# Substitutions in a minibinder against a bacterial response regulator

An aspartate, charged among greasy helix side chains, stood out at the binding site of the target, a response regulator transcription factor from Aneurinibacillus migulanus (possibly a single domain of it). The binder was an 82-residue miniprotein. Every structure and binding outcome described here was predicted by a computational model, not measured.

Target sequence: MSMYFNFSQYTVKYRSKILSLYPKEFILLHFLYLHQGQSFSREQLLDHVWKMESPSARTVDDYIYRLRKKFEK

Starting binder: MKRRYDMYIGLPLEVVLDGGFPIPQIVIEEDEEKKTITARFEFNGKVYTLTFPEDVSQKEINKEVLKAYAEAVKEALEEENQ

Here is the predicted structure of the unmutated complex.
């Protein structure tokens, strides 16, 4: 079993669910999925996912909160 | 003196399939007086705390946190089946 990422639609298939994500939510989830078992600070996540955009570190928390809500039933 | 910082960790797929959230937060707290480092996470309304010596590596912290998180997820799954 695996998590399937659709880069054209920003959707993730997970068991019997299909989740539609905003682009940054999708990129964030995919990054952490590729780096399973590794931990990252907010600043590191900003550097890898938001790169040149340089939003506040609270942006990371907001996006992870949104992802958590989408993974809840 | 205590220093606190938050990190996010990517769960292995098998833990996510058992009901874990793919990107849990862990709180690292360094305590200079006690010469310890703690890693704390929350799952299903419960708080789990691991204590390490101050010279522990982040790699070892991550490994032990993932083990504890996987155990917590399995325990919750077993409660559902009772």
């Amino acid at each position: 079993m695996s998590m399937y990422f659709n880069f054209s639609q920003y959707t993730v298939k997970y068991r019997s669910k299909i989740l539609s994500l905003y682009p940054k939510e999708f990129i964030l989830l995919h990054f952490l999925y590729l780096h399973q078992g590794q931990s990252f600070s907010r600043e590191q996540l900003l550097d890898h996912v938001w790169k040149m955009e340089s939003p506040s570190a609270r942006t990371v928390d907001d996006y992870i909160y949104r992802l958590r809500k989408k993974f809840e039933k | 003196m205590k220093r606190r910082y938050d990190m996010y960790i990517g769960l292995p797929l098998e833990v996510v399939l058992d009901g874990g959230f793919p990107i849990p937060q862990i709180v690292i707290e360094e305590d200079e007086e006690k010469k310890t480092i703690t890693a704390r996470f929350e799952f299903n309304g419960k708080v789990y705390t691991l204590t390490f010596p101050e010279d522990v590596s982040q790699k070892e912290i991550n490994k032990e946190v993932l083990k504890a998180y996987a155990e917590a997820v399995k325990e919750a799954l077993e409660e559902e089946n009772q």

That aspartate was the target's Asp61. The binder's first strand ran past it, pairing with the target strand from Gly37 to Ser41. A long binder loop then crossed the target's N-terminus and Tyr14 to reach a nonpolar patch around Ile64 and Phe71. Each mutant was made from the best design so far, called the parent, and compared with it. All substitutions were in the binder.

## 1. Asp18→Pro

Asp18, in the binder's long loop, had no steady contact with the target. With proline there, computed binding went up sharply, and this mutant became the parent.

Pro18 packed against the target's Arg15. Binder Leu13 also reached target Met1 and Tyr14, and binder Ile9 reached Gln38, although the loop lost touch with target Leu29. Proline restricts the backbone, so it may have held the loop in a shape that suited this surface.

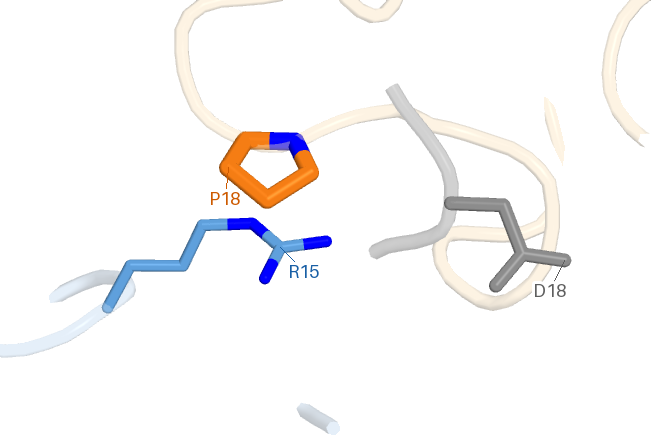
Asp18→Pro near target Arg15, with the old binder laid onto the new pose; the old side chain is gray, the new one orange and target residues blue. Each close-up shows one of several predicted models, with close polar atoms joined by dashes; the discussion ignores those that don't recur across predictions.

## 2. Leu17→Phe

The neighboring loop residue, Leu17, only grazed the target's Arg15. The predicted effect of phenylalanine was strongly negative, and leucine stayed.

The model could not place this mutant confidently. A rigid ring may have been hard to accommodate in the loop, but so light an original contact explained little.

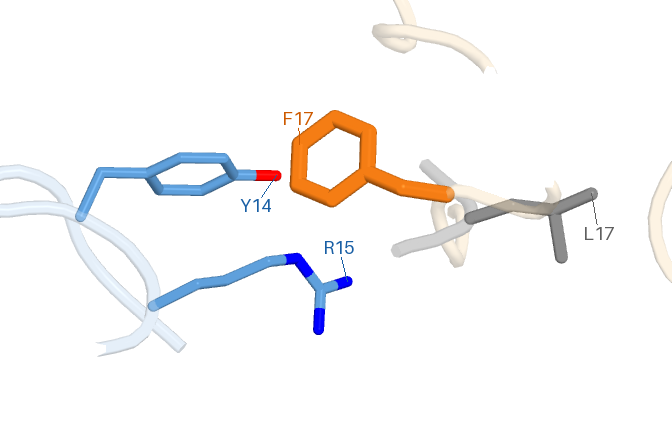
Leu17→Phe near target Tyr14 and Arg15, with the mutant laid onto the parent's pose.

## 3. Tyr8→Phe, Phe21→Ile, Asn62→Glu

Tyr8, on the binder's first strand, paired its backbone with target Phe40, packed against Leu45, Val60 and Ile64, and hydrogen-bonded to Asp61. Phe21, in the loop, lay on target Ile64, Leu67, Arg68 and Phe71, while Asn62, on the first helix, hydrogen-bonded to Ser39. By the model, the triple mutant was far less likely to bind, and it was dropped.

No reliable pose emerged. A hydroxyl was gone, a broad ring had been replaced and a neutral amide had become a longer acid; any of these could have contributed.

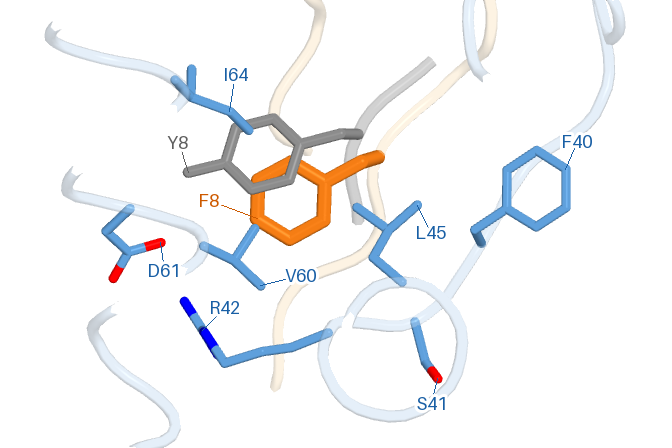
Tyr8→Phe among target Phe40, Leu45, Val60, Asp61 and Ile64.

## 4. Leu13→Phe, Gly20→Ala, Ile23→Val

These substitutions all fell in the loop. Leu13 nestled among the target's Met1, Ser2, Met3, Tyr14 and Tyr33, Gly20 brushed Phe71, and Ile23 rested on Leu32 and Ile64. Computed binding fell steeply, so the parent was kept.

Phe13 held only Met1 and Ser2, Ala20 just skimmed Tyr14 and Phe71, and the shorter Val23 no longer reached Ile64. Thinner packing at both ends of the loop was a plausible cause, though the substitutions were not separated.

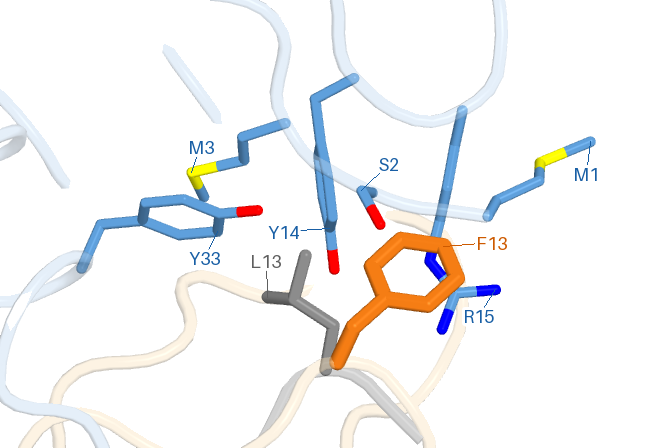
Leu13→Phe beside target Met1, Ser2, Met3, Tyr14 and Tyr33.

## 5. Tyr8→Phe, Pro18→Glu, Asn62→Asp

In the parent, Tyr8 joined nonpolar packing to a hydrogen bond with target Asp61, Pro18 leaned on Arg15, and Asn62 bonded to Ser39. The combination had a large negative predicted effect and was not carried forward.

Phe8 kept the strand pairing and packed on target Arg42, Leu45 and Ile64, but lost Val60 and Asp61. Glu18 formed a salt bridge with Arg15 and a hydrogen bond to Tyr14, and Asp62 still bonded to Ser39. Elsewhere, binder Leu13, Val16 and Ile23 each lost a contact. The new polar pairs apparently could not offset the missing hydroxyl, the loss of proline's rigidity, or both.

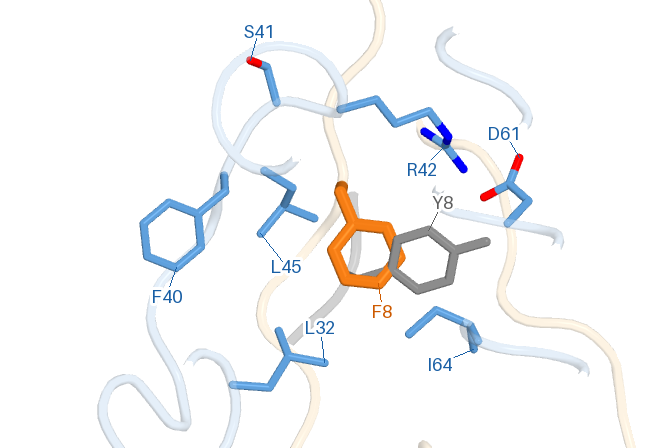
Tyr8→Phe with target Phe40, Arg42, Leu45, Asp61 and Ile64.

## 6. Tyr8→Val

Here Tyr8, whose side chain spanned target Leu45, Val60, Ile64 and Asp61, was changed alone. The valine mutant was much less likely to bind, by the model, and tyrosine remained.

Its placement on the target was uncertain. Valine suits a strand, but it was probably too short to fill this pocket and, like phenylalanine, offered Asp61 no hydrogen bond.

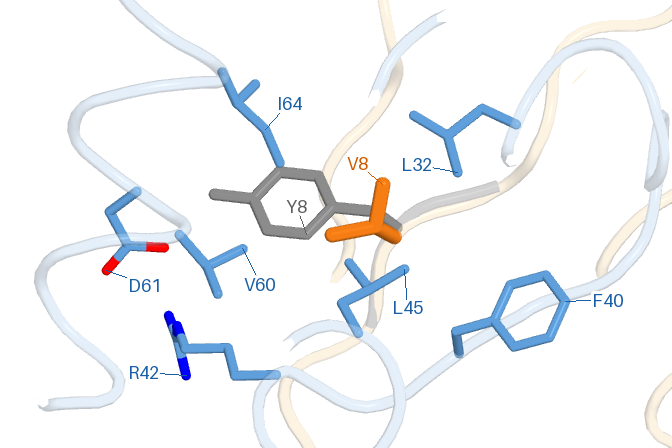
Tyr8→Val near target Phe40, Leu45, Val60, Asp61 and Ile64.

## 7. Leu11→Phe

Leu11, at the start of the loop, had only a glancing contact with target Gln36. Phenylalanine sent computed binding far down, leaving the parent unchanged.

The ring made no closer contact. Binder Gly10 and Asn62 gained hydrogen bonds to the target backbone, while Met7 lost target Ser41, Ile9 lost Gln38 and Gln58 lost Ser39. The extra bulk may have disturbed how the strand and helix sat, an indirect effect at most.

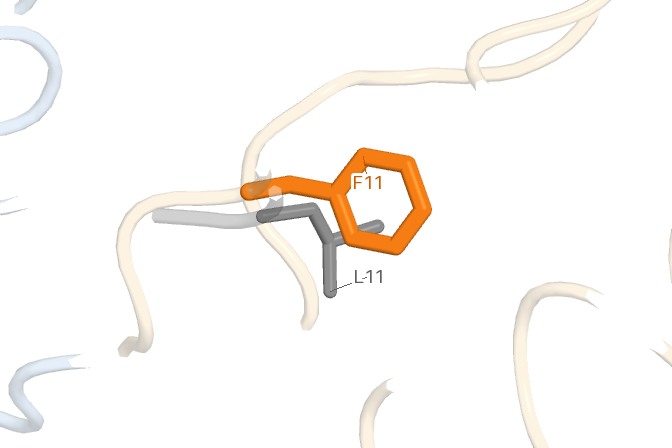
Leu11→Phe, with no target residue close enough to be drawn.

## 8. Pro12→Leu

Pro12 also lay at the edge of the interface, just brushing target Gln36. The predicted effect of leucine was heavily negative, and the proline was retained.

Leu12 likewise only brushed Gln36. Binder Gly10 gained a backbone bond to target Gln38, but Ile9 lost its packing there, Leu13 left Tyr14, and Pro18 left Arg15. These scattered losses suggested that the proline helped set the loop's course.

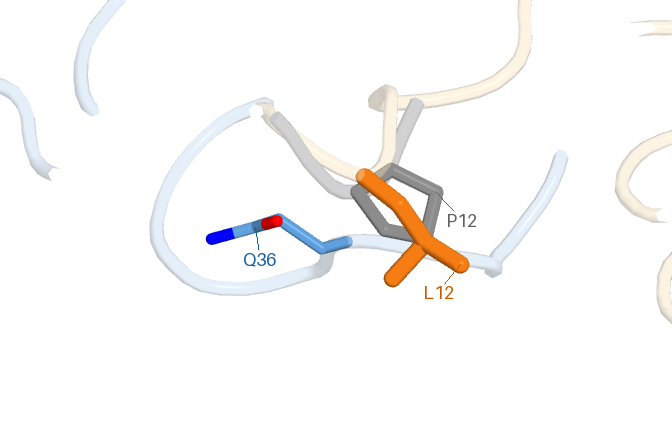
Pro12→Leu beside target Gln36.

## 9. Val16→Ile

Val16, midway along the loop, made a backbone hydrogen bond to target Arg15. With isoleucine, the model rated binding far less likely, and the mutant was discarded.

There was no trustworthy pose to inspect. Since the original bond did not involve the side chain, the contacts did not explain such sensitivity to one added carbon.

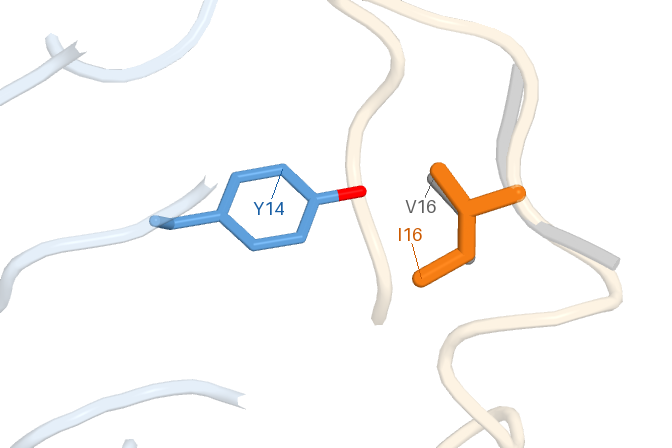
Val16→Ile near target Tyr14.

## 10. Val16→Phe

The same valine, with its backbone bond to target Arg15, was next replaced by an aromatic residue. Computed binding dropped substantially, so valine stayed.

Phe16 packed on target Tyr14 and Phe71, but the backbone bond disappeared and binder Leu13 lost Met1. Taken with isoleucine, this suggested that a larger side chain kept the loop from seating as before, even when it found new packing.

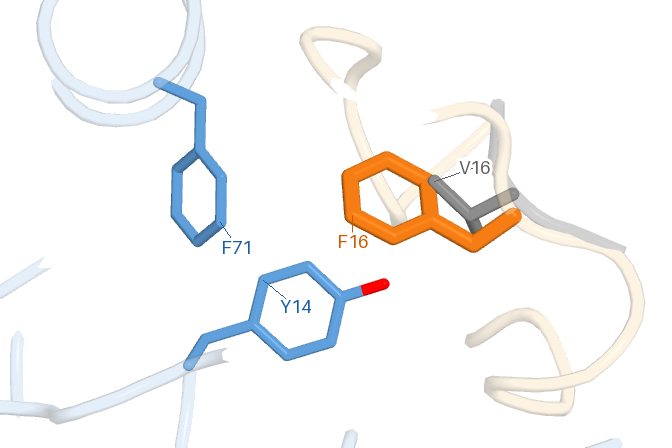
Val16→Phe with target Tyr14 and Phe71.

## 11. Pro12→Ala

Pro12, in marginal contact with target Gln36, was exchanged for a small residue. The mutant was far less likely to bind in the model and was set aside.

Ala12 touched Gln36 just as lightly. Binder Gly10 and Asn62 gained bonds to the target backbone, while Ile9 lost Gln38 and Leu13 lost Ser2. With small and large replacements faring alike, proline's backbone constraint seemed more important than side-chain size.

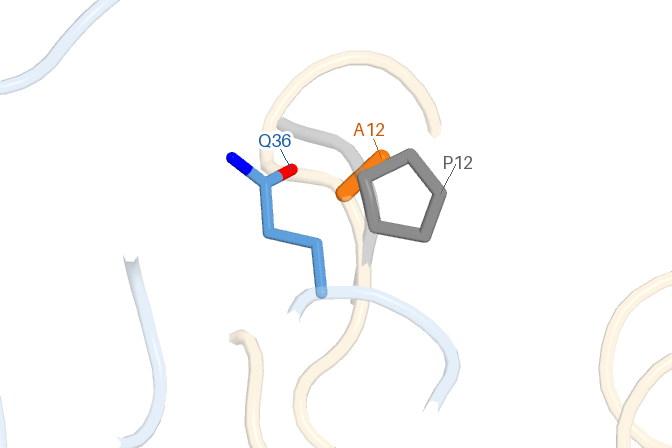
Pro12→Ala beside target Gln36.

## 12. Leu13→Asn

Leu13 filled the space between the target's N-terminal residues and its Tyr14 and Tyr33. Asparagine had a strongly negative predicted effect, and the parent stood.

Asn13 hydrogen-bonded to target Tyr33 and Gln36 and still packed on Tyr33, but gave up Met1, Ser2, Met3 and Tyr14. Binder Val16 also lost its bond to Arg15. Neither this amide nor the earlier phenylalanine reproduced leucine's packing, which pointed to a need for both nonpolar character and the right shape.

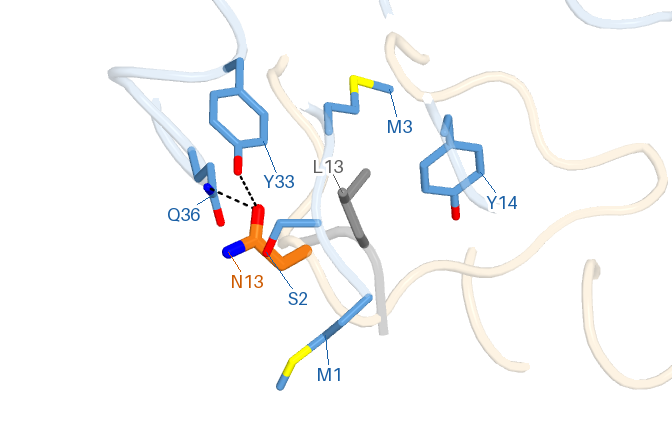
Leu13→Asn among target Met1, Ser2, Met3, Tyr14, Tyr33 and Gln36.

## 13. Tyr8→Arg

Tyr8, which lay against target Leu45, Val60 and Ile64 and bonded to Asp61, was given a positively charged replacement. Computed binding went down by a wide margin, and tyrosine was kept.

The model settled on no convincing pose. Arginine could in principle pair with Asp61, but its flexible, charged side chain was probably a poor match for the nonpolar walls. Of the residues tried, only tyrosine offered both an aromatic ring and a hydrogen-bonding tip.

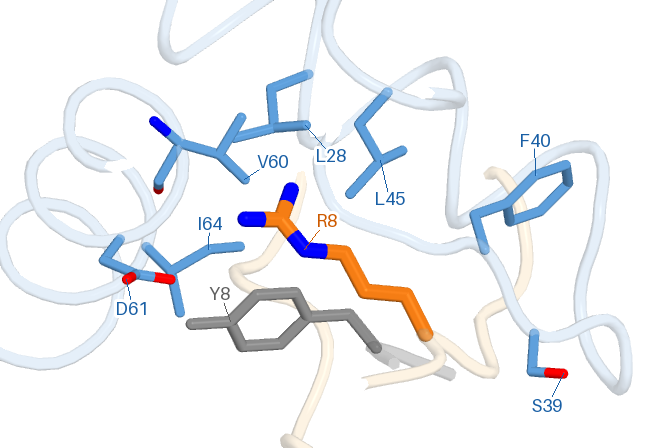
Tyr8→Arg near target Phe40, Leu45, Val60, Asp61 and Ile64, with the mutant laid onto the parent's pose.

## 14. Asp6→Glu, Met7→Arg, Ile9→Met

These strand positions flanked Tyr8. Asp6 packed against target Arg42 and formed a salt bridge with it, Met7 lay along Ser39, Phe40 and Ser41, and Ile9 covered Gly37, Gln38 and Ser39. The predicted effect was positive, and the triple mutant became the new parent.

Glu6 preserved the salt bridge, and Met9 covered the same stretch as isoleucine. Arg7 still packed on Ser39 and Phe40, and added hydrogen bonds to Gln44 and to the side chain and backbone of Ser39. A long hydrogen-bond donor plausibly suited this polar surface, but no substitution was tested alone, so the gain belonged to the set.

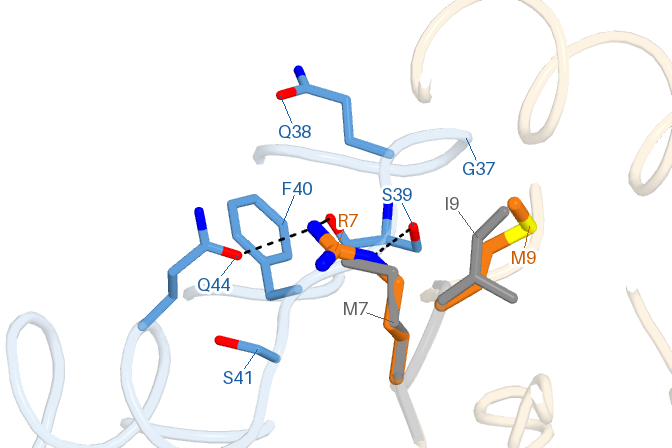
Met7→Arg and Ile9→Met along target Gly37 to Ser41, with Gln44.

## 15. Glu6→Lys, Leu13→Tyr, Pro22→Arg

Glu6 paired with target Arg42, Leu13 sat between the N-terminus and the tyrosines, and Pro22, in the loop, packed on Met3 and Phe71. By the model, this mutant was much less likely to bind, and none of its substitutions was kept.

Lys6 put a positive charge close to Arg42, Tyr13 only grazed Tyr14 and Gln36, and Arg22 found no stable partner. The pose shifted, with binder Val16 losing Arg15 and Phe21 losing Ile64 and Leu67. Charge repulsion and lost packing probably both counted, in unknown shares.

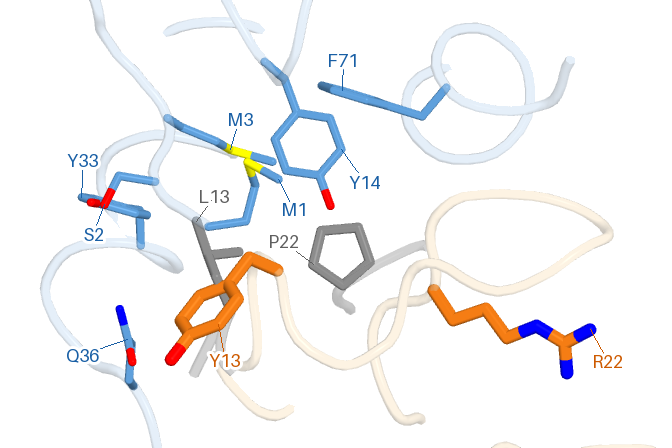
Leu13→Tyr and Pro22→Arg with target Met1, Met3, Tyr14, Tyr33, Gln36 and Phe71.

## 16. Gly10→Ala, Val16→Trp, Gln58→Val

Gly10 ended the binder's strand with a backbone bond to target Gly37. Val16 bonded to Arg15, and Gln58, on the first helix, to Ser39. Together the substitutions lowered computed binding greatly, and the parent was retained.

Ala10 added packing on target Leu32 and a backbone bond to Gln38, but binder Met9 lost Gly37 and Gln38. Trp16 packed on Met3, Tyr14 and Phe71 without the Arg15 bond, while binder Pro22 lost Met3. Val58 could not hydrogen-bond to Ser39. The result fitted the earlier trouble with larger residues at position 16, without isolating it.

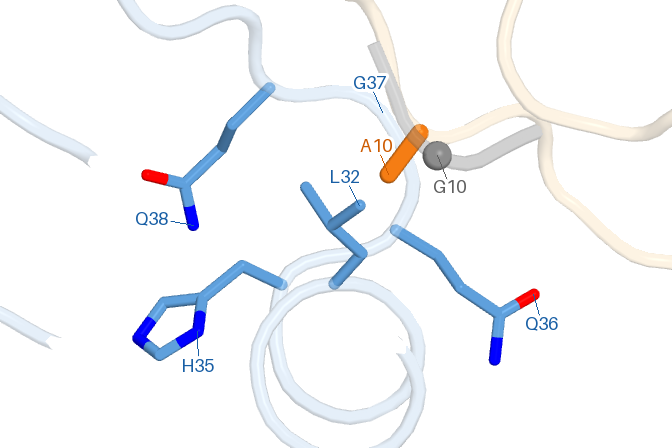
Gly10→Ala among target Leu32, His35, Gln36, Gly37 and Gln38.

## 17. Val15→Leu

Val15, in the loop, made no lasting contact with the target. Computed binding went up with leucine, and the substitution was carried forward.

Leu15 had no steady target contact either, so the interface did not explain the gain. An effect on the loop's own conformation was possible.

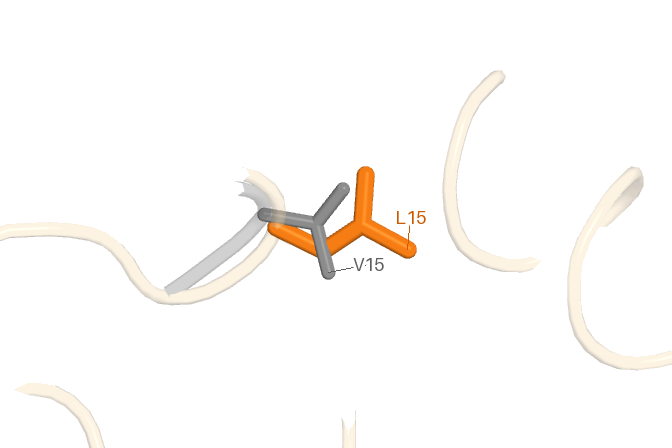
Val15→Leu, with no target residue near enough to be drawn.

## The final design and what the target favored

Mutant 17 was the best overall, carrying Asp6→Glu, Met7→Arg, Ile9→Met, Val15→Leu and Asp18→Pro. By the model it was far more likely to bind than the starting design, and its interface was predicted with confidence.

Final binder: MKRRYERYMGLPLELVLPGGFPIPQIVIEEDEEKKTITARFEFNGKVYTLTFPEDVSQKEINKEVLKAYAEAVKEALEEENQ

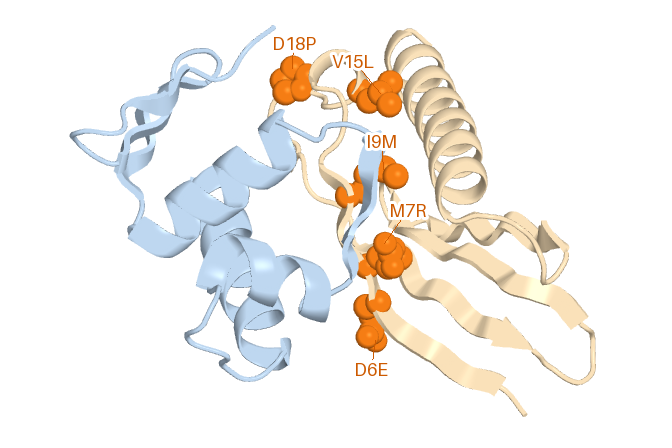
The final complex, with the target pale blue, the binder pale orange and side chains that differ from the start as orange spheres.

The predictions favored a binder strand paired with target Gly37 to Phe40 and anchored by Tyr8, its ring against Leu45, Val60 and Ile64 and its hydroxyl at Asp61. Around it, the best design had an acid at position 6 facing Arg42, a long donor at 7 for Ser39 and Gln44, a nonpolar chain at 9 and glycine at 10. From the helix, binder Gln58 and Asn62 offered amides to Ser39, and Leu66 packed on Gly37.

In the loop, the model preferred leucine at 13, compact valine at 16, prolines at 12 and 18, and leucines at the peripheral positions 11, 15 and 17. Binder Phe21, Pro22 and Ile23 covered the nonpolar patch around target Leu32, Ile64, Leu67 and Phe71, though they were only changed in combinations.

The predictions argued against replacing Tyr8, Pro12 or Leu13, enlarging Val16, putting phenylalanine at 11 or 17 and, less certainly, placing a positive charge opposite Arg42. New contacts were generally not favored when they came at the cost of the loop's existing fit.